# Nanobody substitutions against an ETS domain-containing protein

Target, an ETS domain-containing protein from Bilateria: MPNQGSGQIQLWQFLLELLADAASNAHCIAWEGGSGEFKLVDPDEVARKWGERKSKPNMNYDKLSRALRYYYDKNIMTKVHGKRYAYKFDFQGLAQACQNSMNGGSEISSAVQSLTPYQNSTLGL

Starting nanobody, numbered sequentially along its chain: QLQLVESGGGLVQAGGSMRLSCAASRNFRLYIMGWHRQAPGKQRELVAKILVEIIEYADSVKGRFTISRDNTKNTVYLQMNSLKVEDTAVYYCAAFNLRSSVRYWGQGTQVTVSS

Here is the predicted structure of the unmutated complex.
Amino acid sequence: MPNQGSGQIQLWQFLLELLADAASNAHCIAWEGGSGEFKLVDPDEVARKWGERKSKPNMNYDKLSRALRYYYDKNIMTKVHGKRYAYKFDFQGLAQACQNSMNGGSEISSAVQSLTPYQNSTLGL
Amino acid sequence: QLQLVESGGGLVQAGGSMRLSCAASRNFRLYIMGWHRQAPGKQRELVAKILVEIIEYADSVKGRFTISRDNTKNTVYLQMNSLKVEDTAVYYCAAFNLRSSVRYWGQGTQVTVSS
């Protein structure tokens, strides 16, 4: 996994990387509650890790939390009301954000799908 | 690059159960993994998808189907319970790479539910 390319990583991708490795990161971020819900167990440590990844030493939770609020408008995640530091990913918004982050749009995936036999709706009839 | 191999399909009586498996050729930790199906004369439709701990089901299978994964075996499963004749379809495993937006498909496995 090339770390040199991670400088272009989006915050939502970074959070998912941390959540995917609970052994290393449960002390600061963990899945909690229903499907897609997670909590910043130690928000300052998450912000420090994010700053480290982006080479931004002045990163802090205030800045990170503003980026998370931007995701509400993009339907990438929502705040879990009544729980401090708790958020929930939105699956449809994540899929859209992935496609929007590709240079020139995500046509590689579309081109692969266009070359598959499933484009013929009568396949197998 | 990523290869997906489905297994576990076959013939089953209505009301029965069946488990599909999808073996991936490499780690899929940050892929959206999923199952789609295509019945004769129908468009391919999403059945279930999973990303890390995030799971989503089509309404028609909620409560009957369970998607799960075993990262140590690079395998995704679809447990199908209370099967109905309308679940008859070819089931495809799919993987979507979140970094590259490239999607991969398996060859499919036939599930036939008889009344």
């Amino acid at each position: 996994m090339p770390n040199q390319g991670s400088g272009q990583i989006q915050l939502w991708q970074f959070l998912l990387e941390l959540l995917a490795d609970a052994a290393s990161n449960a002390h600061c971020i963990a899945w909690e509650g229903g499907s897609g819900e997670f909590k910043l167990v130690d928000p300052d440590e998450v912000a420090r890790k994010w700053g480290e990844r982006k080479s931004k030493p002045n990163m802090n939770y205030d800045k990170l939390s503003r980026a998370l609020r931007y995701y509400y408008d993009k339907n990438i995640m929502t705040k879990v009301h009544g729980k401090r530091y708790a958020y929930k990913f939105d699956f449809q918004g994540l899929a859209q954000a992935c496609q929007n982050s590709m240079n020139g749009g995500s046509e590689i995936s579309s081109a692969v799908q266009s070359l598959t036999p499933y484009q013929n709706s009568t396949l197998g009839l | 690059q990523l290869q997906l191999v489905e297994s576990g399909g076959g013939l089953v009586q209505a009301g029965g159960s069946m488990r599909l498996s999808c073996a991936a050729s490499r780690n899929f930790r940050l892929y959206i993994m999923g199952w789609h199906r295509q019945a004769p004369g129908k468009q391919r439709e999403l059945v279930a998808k999973i990303l890390v701990e995030i799971i989503e089901y089509a309404d028609s299978v909620k409560g009957r189907f369970t998607i799960s994964r075993d990262n140590t075996k690079n395998t995704v499963y679809l447990q199908m319970n209370s099967l109905k004749v309308e679940d008859t379809a070819v089931y495809y495993c799919a993987a979507f790479n979140l970094r590259s937006s490239v999607r991969y498909w398996g060859q499919g496995t036939q599930v036939t539910v008889s009344s």

All structures and binding outcomes here are computed predictions, not measurements.

## The CDR2 and CDR3 loops

Q: What does L51->V do in CDR2?

A: The design is predicted to bind far worse than the start. Binder L51 rests on target F91, and with valine the complex cannot be placed reliably. The shorter side chain may fail to reach that ring.

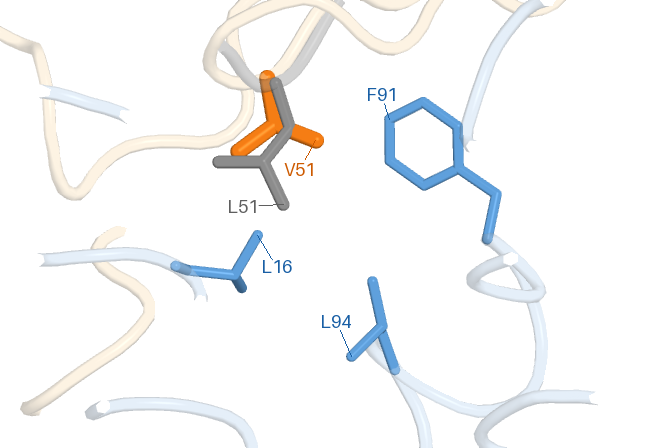
L51->V, overlaid on the earlier pose near target L16, F91 and L94, with the old side chain gray, the new one orange and target residues blue. Only one of the repeated predictions is pictured each time, with dashes for its possible hydrogen bonds; the discussion ignores those that don't recur across predictions.

Q: How does E53->W fare in the same loop?

A: Predicted binding is far worse. The glutamate lies against target W31, while tryptophan yields no trustworthy pose. Aromatic rings often pair well, but perhaps a second one does not fit here.

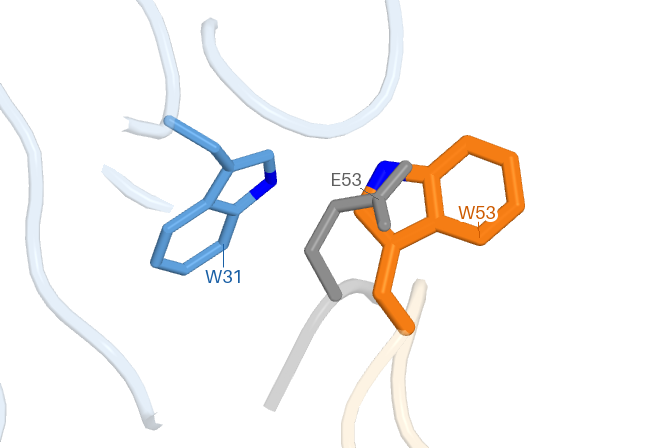
E53->W beside target W31.

Q: What about I54->R/N97->D, spanning CDR2 and CDR3?

A: This design is predicted to bind far worse, and its placement is uncertain. Binder I54 nestles among target W31, G36, F89 and F91, whereas binder N97 only grazes target C98. A charge in that aromatic cluster is the likelier culprit, though neither substitution is tested alone.

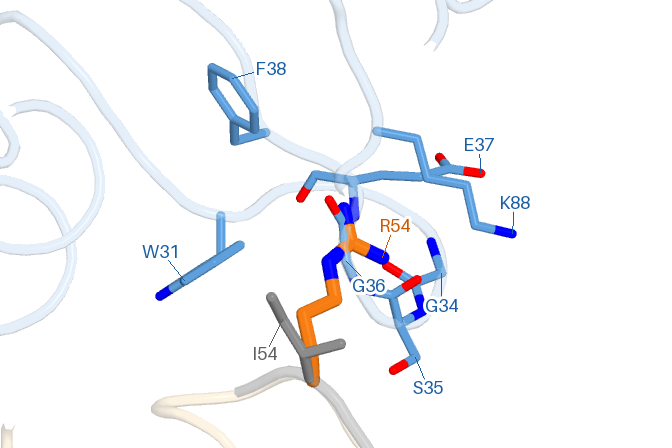
I54->R, overlaid on the earlier pose near target W31, G36 and F38.

Q: What follows from V52->L/S101->G, also in CDR2 and CDR3?

A: It is predicted to bind far better and becomes the incumbent, the design that subsequent substitutions build on. Leucine keeps valine's partners, target A20 and W31. Glycine gives up serine's hydrogen bond to the target C98 backbone and most of its contact with target M102. The pose shifts, and binder L98 leaves target C98. Fuller hydrophobic packing or a more flexible CDR3 could be responsible, but the two cannot be separated.

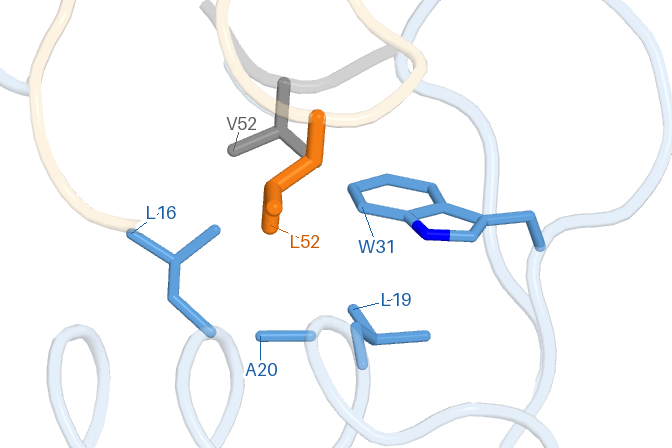
V52->L among target L16, L19, A20 and W31.

Q: How does E56->M/R99->N, removing a charge from each loop, compare?

A: It is expected to bind far worse than the incumbent. Binder E56 lies against target F91, and binder R99 forms a salt bridge with target E17. Asparagine cannot supply that charge pairing, but with two substitutions and no dependable pose, the cause stays open.

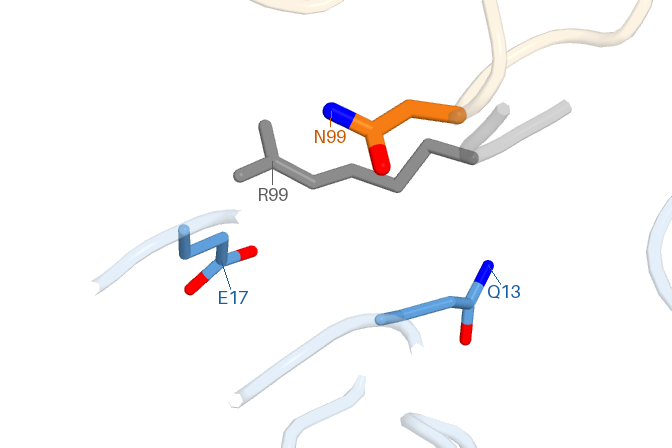
R99->N near target Q13 and E17.

Q: Does reversing a CDR2 charge with E53->R matter?

A: Predicted binding is about the same, so the incumbent stays. Arginine leans on target W31 as glutamate does, suggesting that a flexible polar side chain of either charge can serve.

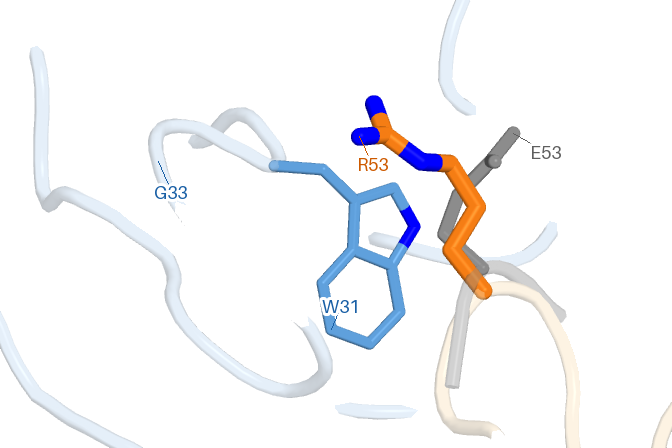
E53->R near target W31 and G33.

Q: And K49->R, which preserves a CDR2 charge?

A: The design is predicted to bind much as before and is not kept. Both side chains are long and positive, and both contact target F91, so they appear interchangeable.

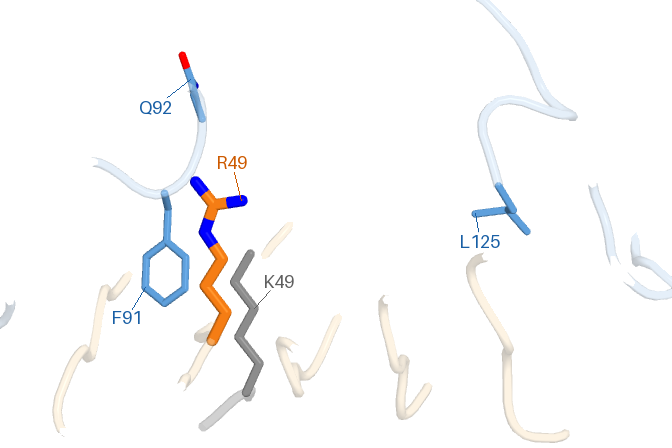
K49->R near target F91, Q92 and L125.

Q: What happens with R103->Y in CDR3?

A: Predicted binding gets worse. The arginine has no consistent partner on the target, while tyrosine reaches target L125 and the nanobody shifts. That added contact does not explain the decline.

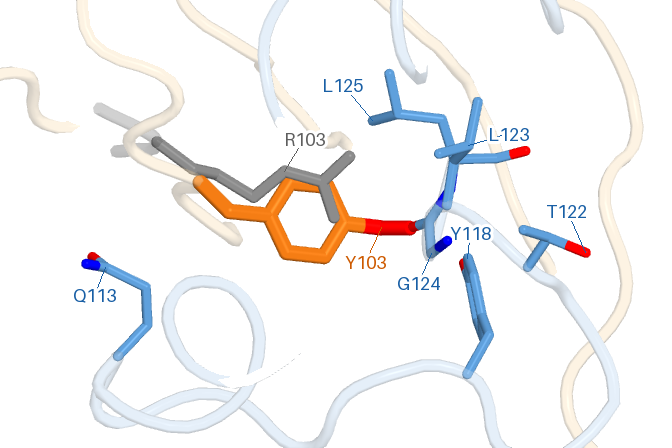
R103->Y near target Q113, Y118 and L125.

## Around the target's aromatic patch and neighbouring helices

Q: What does I54->T do in CDR2?

A: It is predicted to bind far worse. Threonine retains target G36 and F91 and hydrogen-bonds to the G36 backbone, but loses target W31 and F89. In the altered pose, binder R44 meets target Y118 and binder L98 meets target L94. These gains apparently cannot offset having a small polar group on a hydrophobic patch.

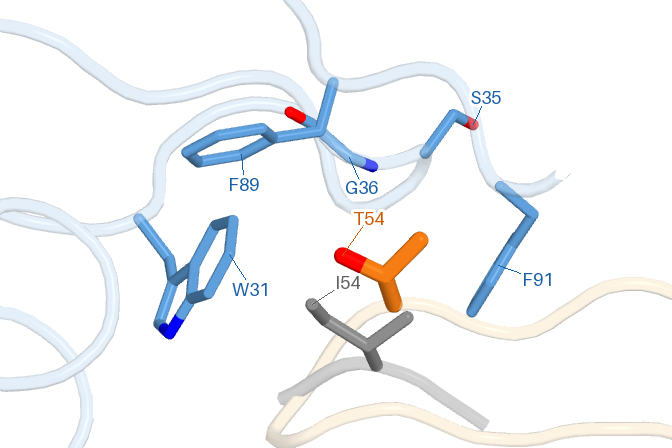
I54->T among target W31, G36, F89 and F91.

Q: How does CDR1 respond to L30->V?

A: The design is predicted to bind worse. Leucine touches L16 on a target helix, whereas valine holds no lasting contact and the pose moves. The position seems to need leucine's reach.

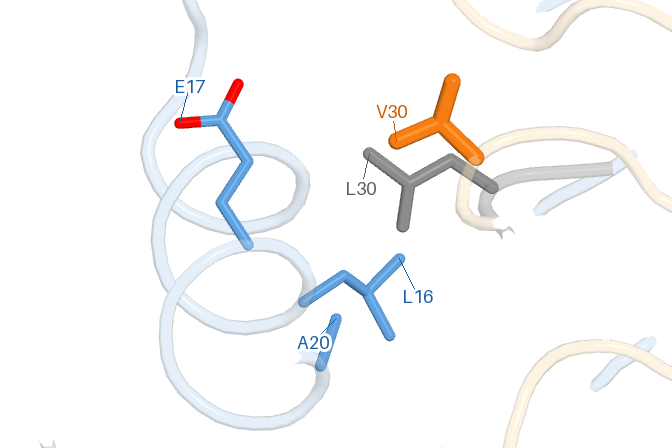
L30->V near target L16, E17 and A20.

Q: What comes of E53->F in CDR2?

A: Far worse binding is predicted. Glutamate's contact with target W31 gives way to a complex with no reliable arrangement. Since tryptophan behaves alike and arginine is tolerated, a bulky, rigid ring is the probable problem.

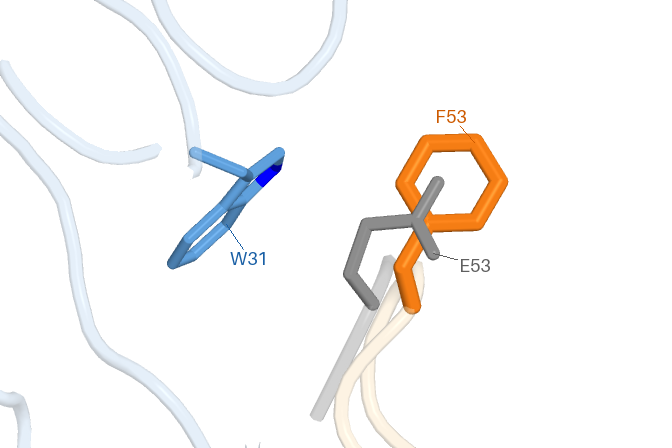
E53->F beside target W31.

Q: Where does the CDR3 pair F96->K/L98->Y lead?

A: It leads to worse predicted binding. Lysine keeps phenylalanine's contact with target C98 but loses target A95. Tyrosine keeps leucine's contact with target W12 and spreads onto target Q13 and L16, while the backbone hydrogen bond to Q13 disappears. As the pose changes, binder E53 gains a backbone bond with target G36 and binder R99 meets target I9 and Q13, but binder L30 loses target L16. Tyrosine may crowd L30 out, although either substitution could be at fault.

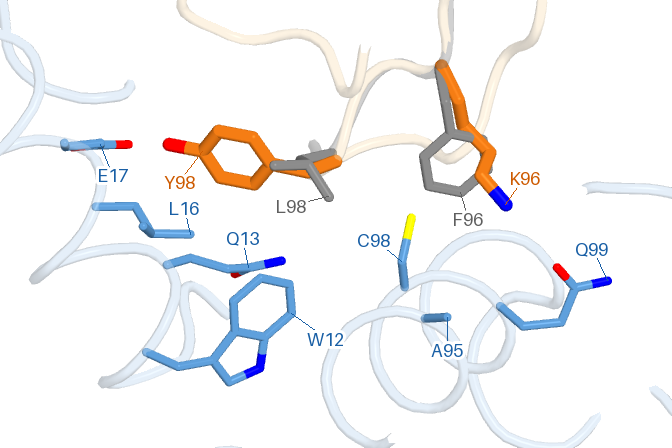
F96->K/L98->Y near target W12, Q13, L16, A95 and C98.

Q: What is the effect of E56->I in CDR2?

A: This design is predicted to bind worse. Both residues contact target F91, so the contacts offer little explanation, though the pose shifts. The site may prefer a polar side chain, which would also fit the earlier design containing methionine here.

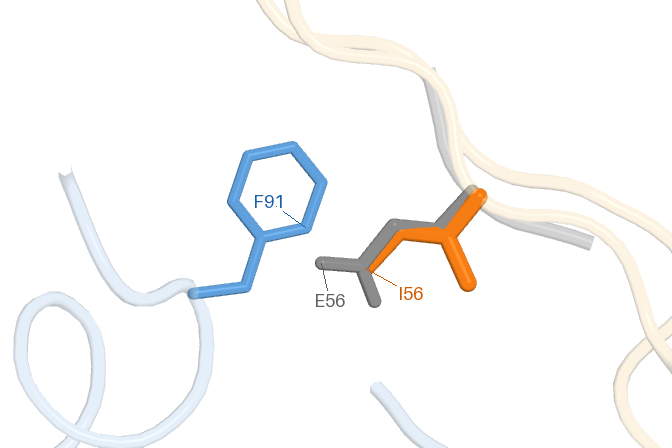
E56->I beside target F91.

Q: What does F96->R do in CDR3?

A: It is predicted to bind better and becomes the incumbent. Arginine keeps target C98 and drops target A95 as the nanobody repositions. Lysine shows the same pattern in the earlier pair, so these contacts alone do not account for the gain.

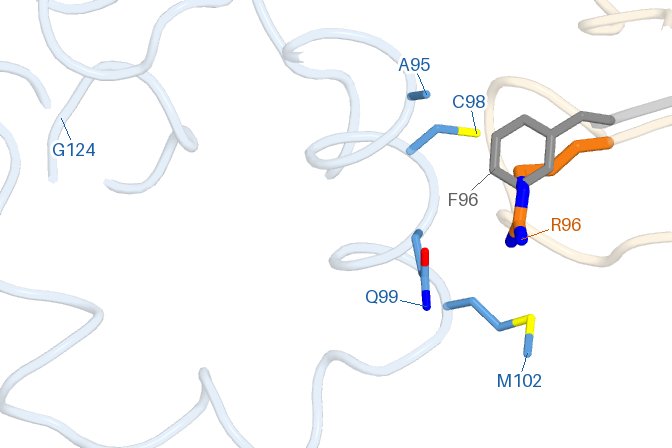
F96->R near target A95, C98, Q99 and M102.

Q: How does R96->K/R99->N fare in that loop?

A: Predicted binding is far worse. Lysine still meets target C98, and binder Y104 gains target I108. Binder R99, despite lying near the positive target R53, has a salt bridge to target E17, packing with target I9 and Q13, and a backbone hydrogen bond to target S101. Asparagine leaves only glancing contacts. That loss is a plausible cause, but R99->N is not isolated in either design carrying it.

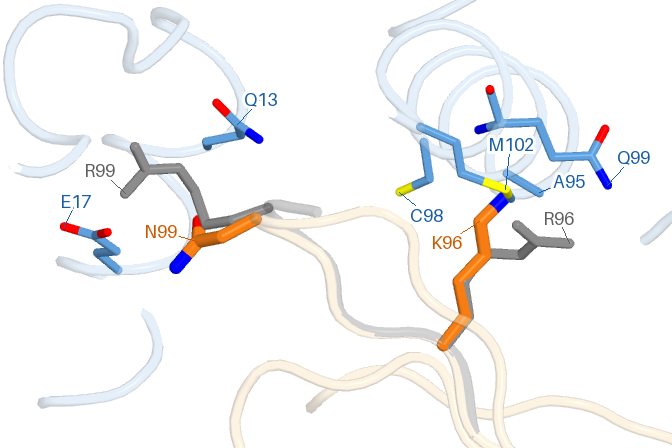
R96->K/R99->N near target Q13, E17 and C98, with the earlier binder overlaid on the new pose.

Q: What about I54->M in CDR2?

A: The design is predicted to bind better and takes over as incumbent. Methionine holds target G36, F89 and F91 while releasing target W31. Binder I32, E56 and Y104 gain contacts with target A95, Q92 and I108, respectively. Threonine also loses W31, so the difference may be that methionine's flexible nonpolar chain still reaches F89 without bringing in a charge as arginine would.

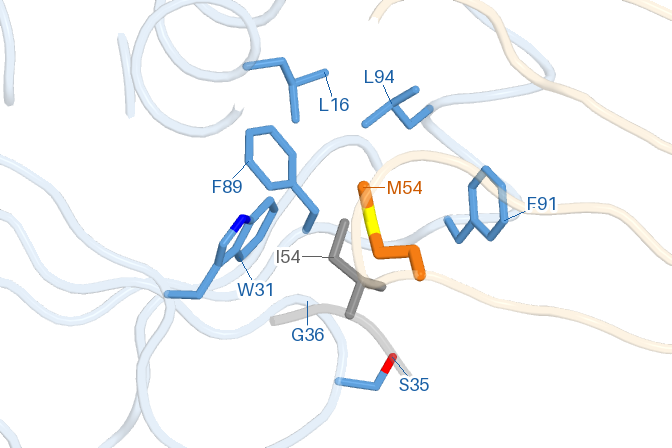
I54->M among target W31, G36, F89 and F91.

## The rim of the interface

Q: Does V102->A in CDR3 make a difference?

A: Predicted binding hardly changes, and valine stays. It only brushes target I108, and alanine has no stable contact, so there seems to be little to lose.

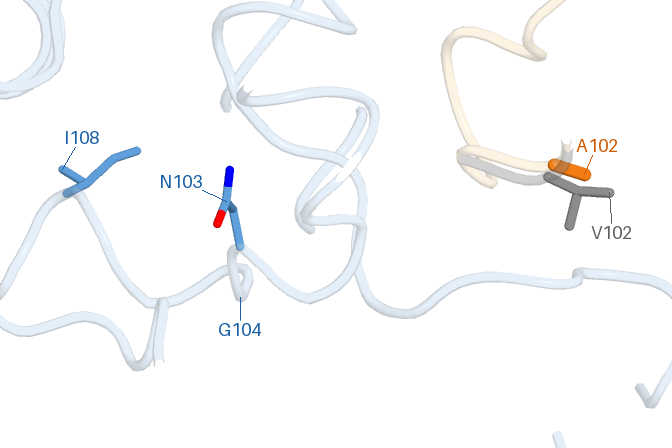
V102->A near target N103, G104 and I108.

Q: And G101->R, one position earlier?

A: It is predicted to bind worse. Glycine skims target C98 and S101, whereas arginine settles against target M102. The pose moves, separating binder R96 from target C98 and binder R99 from target Q13. A large side chain here may gain its contact at its neighbours' expense.

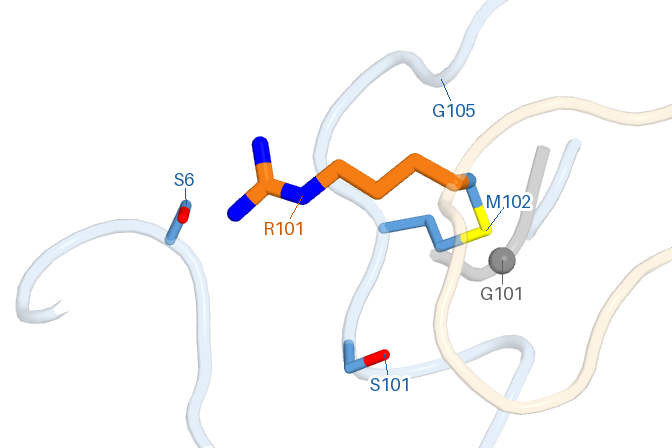
G101->R near target S6, S101, M102 and G105, with the earlier binder overlaid on the new pose.

Q: What does R29->A/S100->N do across CDR1 and CDR3?

A: It is predicted to bind about as well as the incumbent, which stays. Alanine loses arginine's contact with target A20. Where serine lightly touches target Q4 and S101, asparagine makes backbone hydrogen bonds with target S101 and N103. Binder R96 also bonds to the target G104 backbone, and binder V102 meets target S106. The gains and the loss may cancel, or each may matter little.

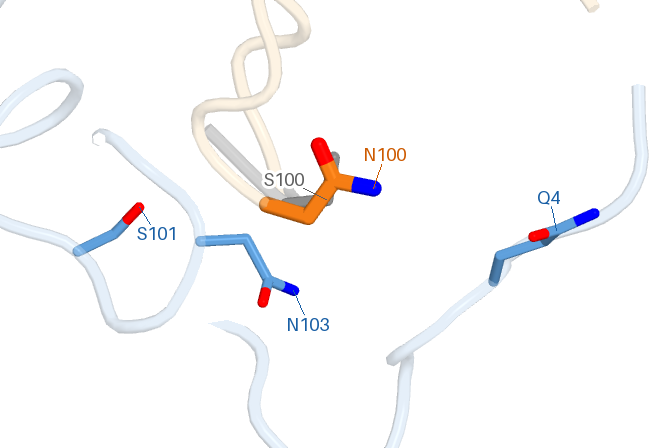
S100->N near target Q4, S101 and N103.

## The whole interface

The best design carries V52->L/I54->M/F96->R/S101->G. It is predicted to bind far better than the start, with a confidently modelled interface.

Its sequence: QLQLVESGGGLVQAGGSMRLSCAASRNFRLYIMGWHRQAPGKQRELVAKILLEMIEYADSVKGRFTISRDNTKNTVYLQMNSLKVEDTAVYYCAARNLRSGVRYWGQGTQVTVSS

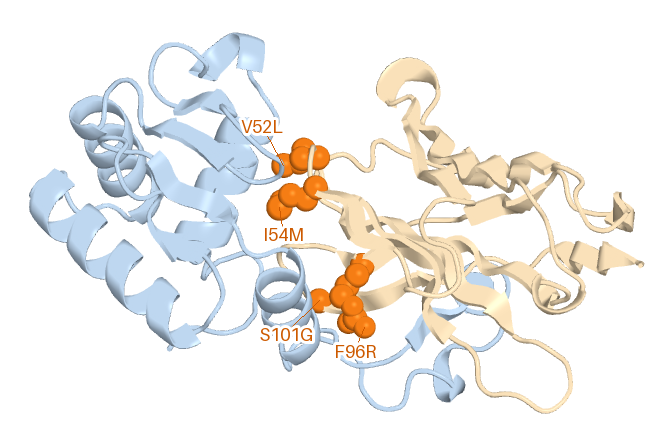
The final complex, with the target pale blue, the binder pale orange and side chains that differ from the start as orange spheres.

The predictions favor a hydrophobic CDR2 over the target's W31, F89 and F91. That means leucine at binder position 51 and a sizeable nonpolar residue at 54, with methionine the best tried. Leucine at 52 belongs to the same surface, though its benefit is seen only alongside glycine at 101. In CDR1, leucine at 30 is preferred to valine against the target helix bearing E17 and A20.

Around this core, they favor long polar side chains. In the final model, binder E56 hydrogen-bonds to target Q92, and binder R96 and R99 form salt bridges with target E107 and E17, respectively. Binder L98 lies against target W12 and L16, while binder R103 and W105 pair their backbones with the target strand around I108.

Binder position 49 accepts lysine or arginine, 53 takes either charge, and 102 tolerates alanine. The predictions argue against shortening 30 or 51, aromatic rings at 53 or tyrosine at 103, a polar residue at 54, isoleucine at 56 and bulk at 101. Replacing binder R99 with asparagine also looks unfavorable, though that evidence comes only from paired substitutions.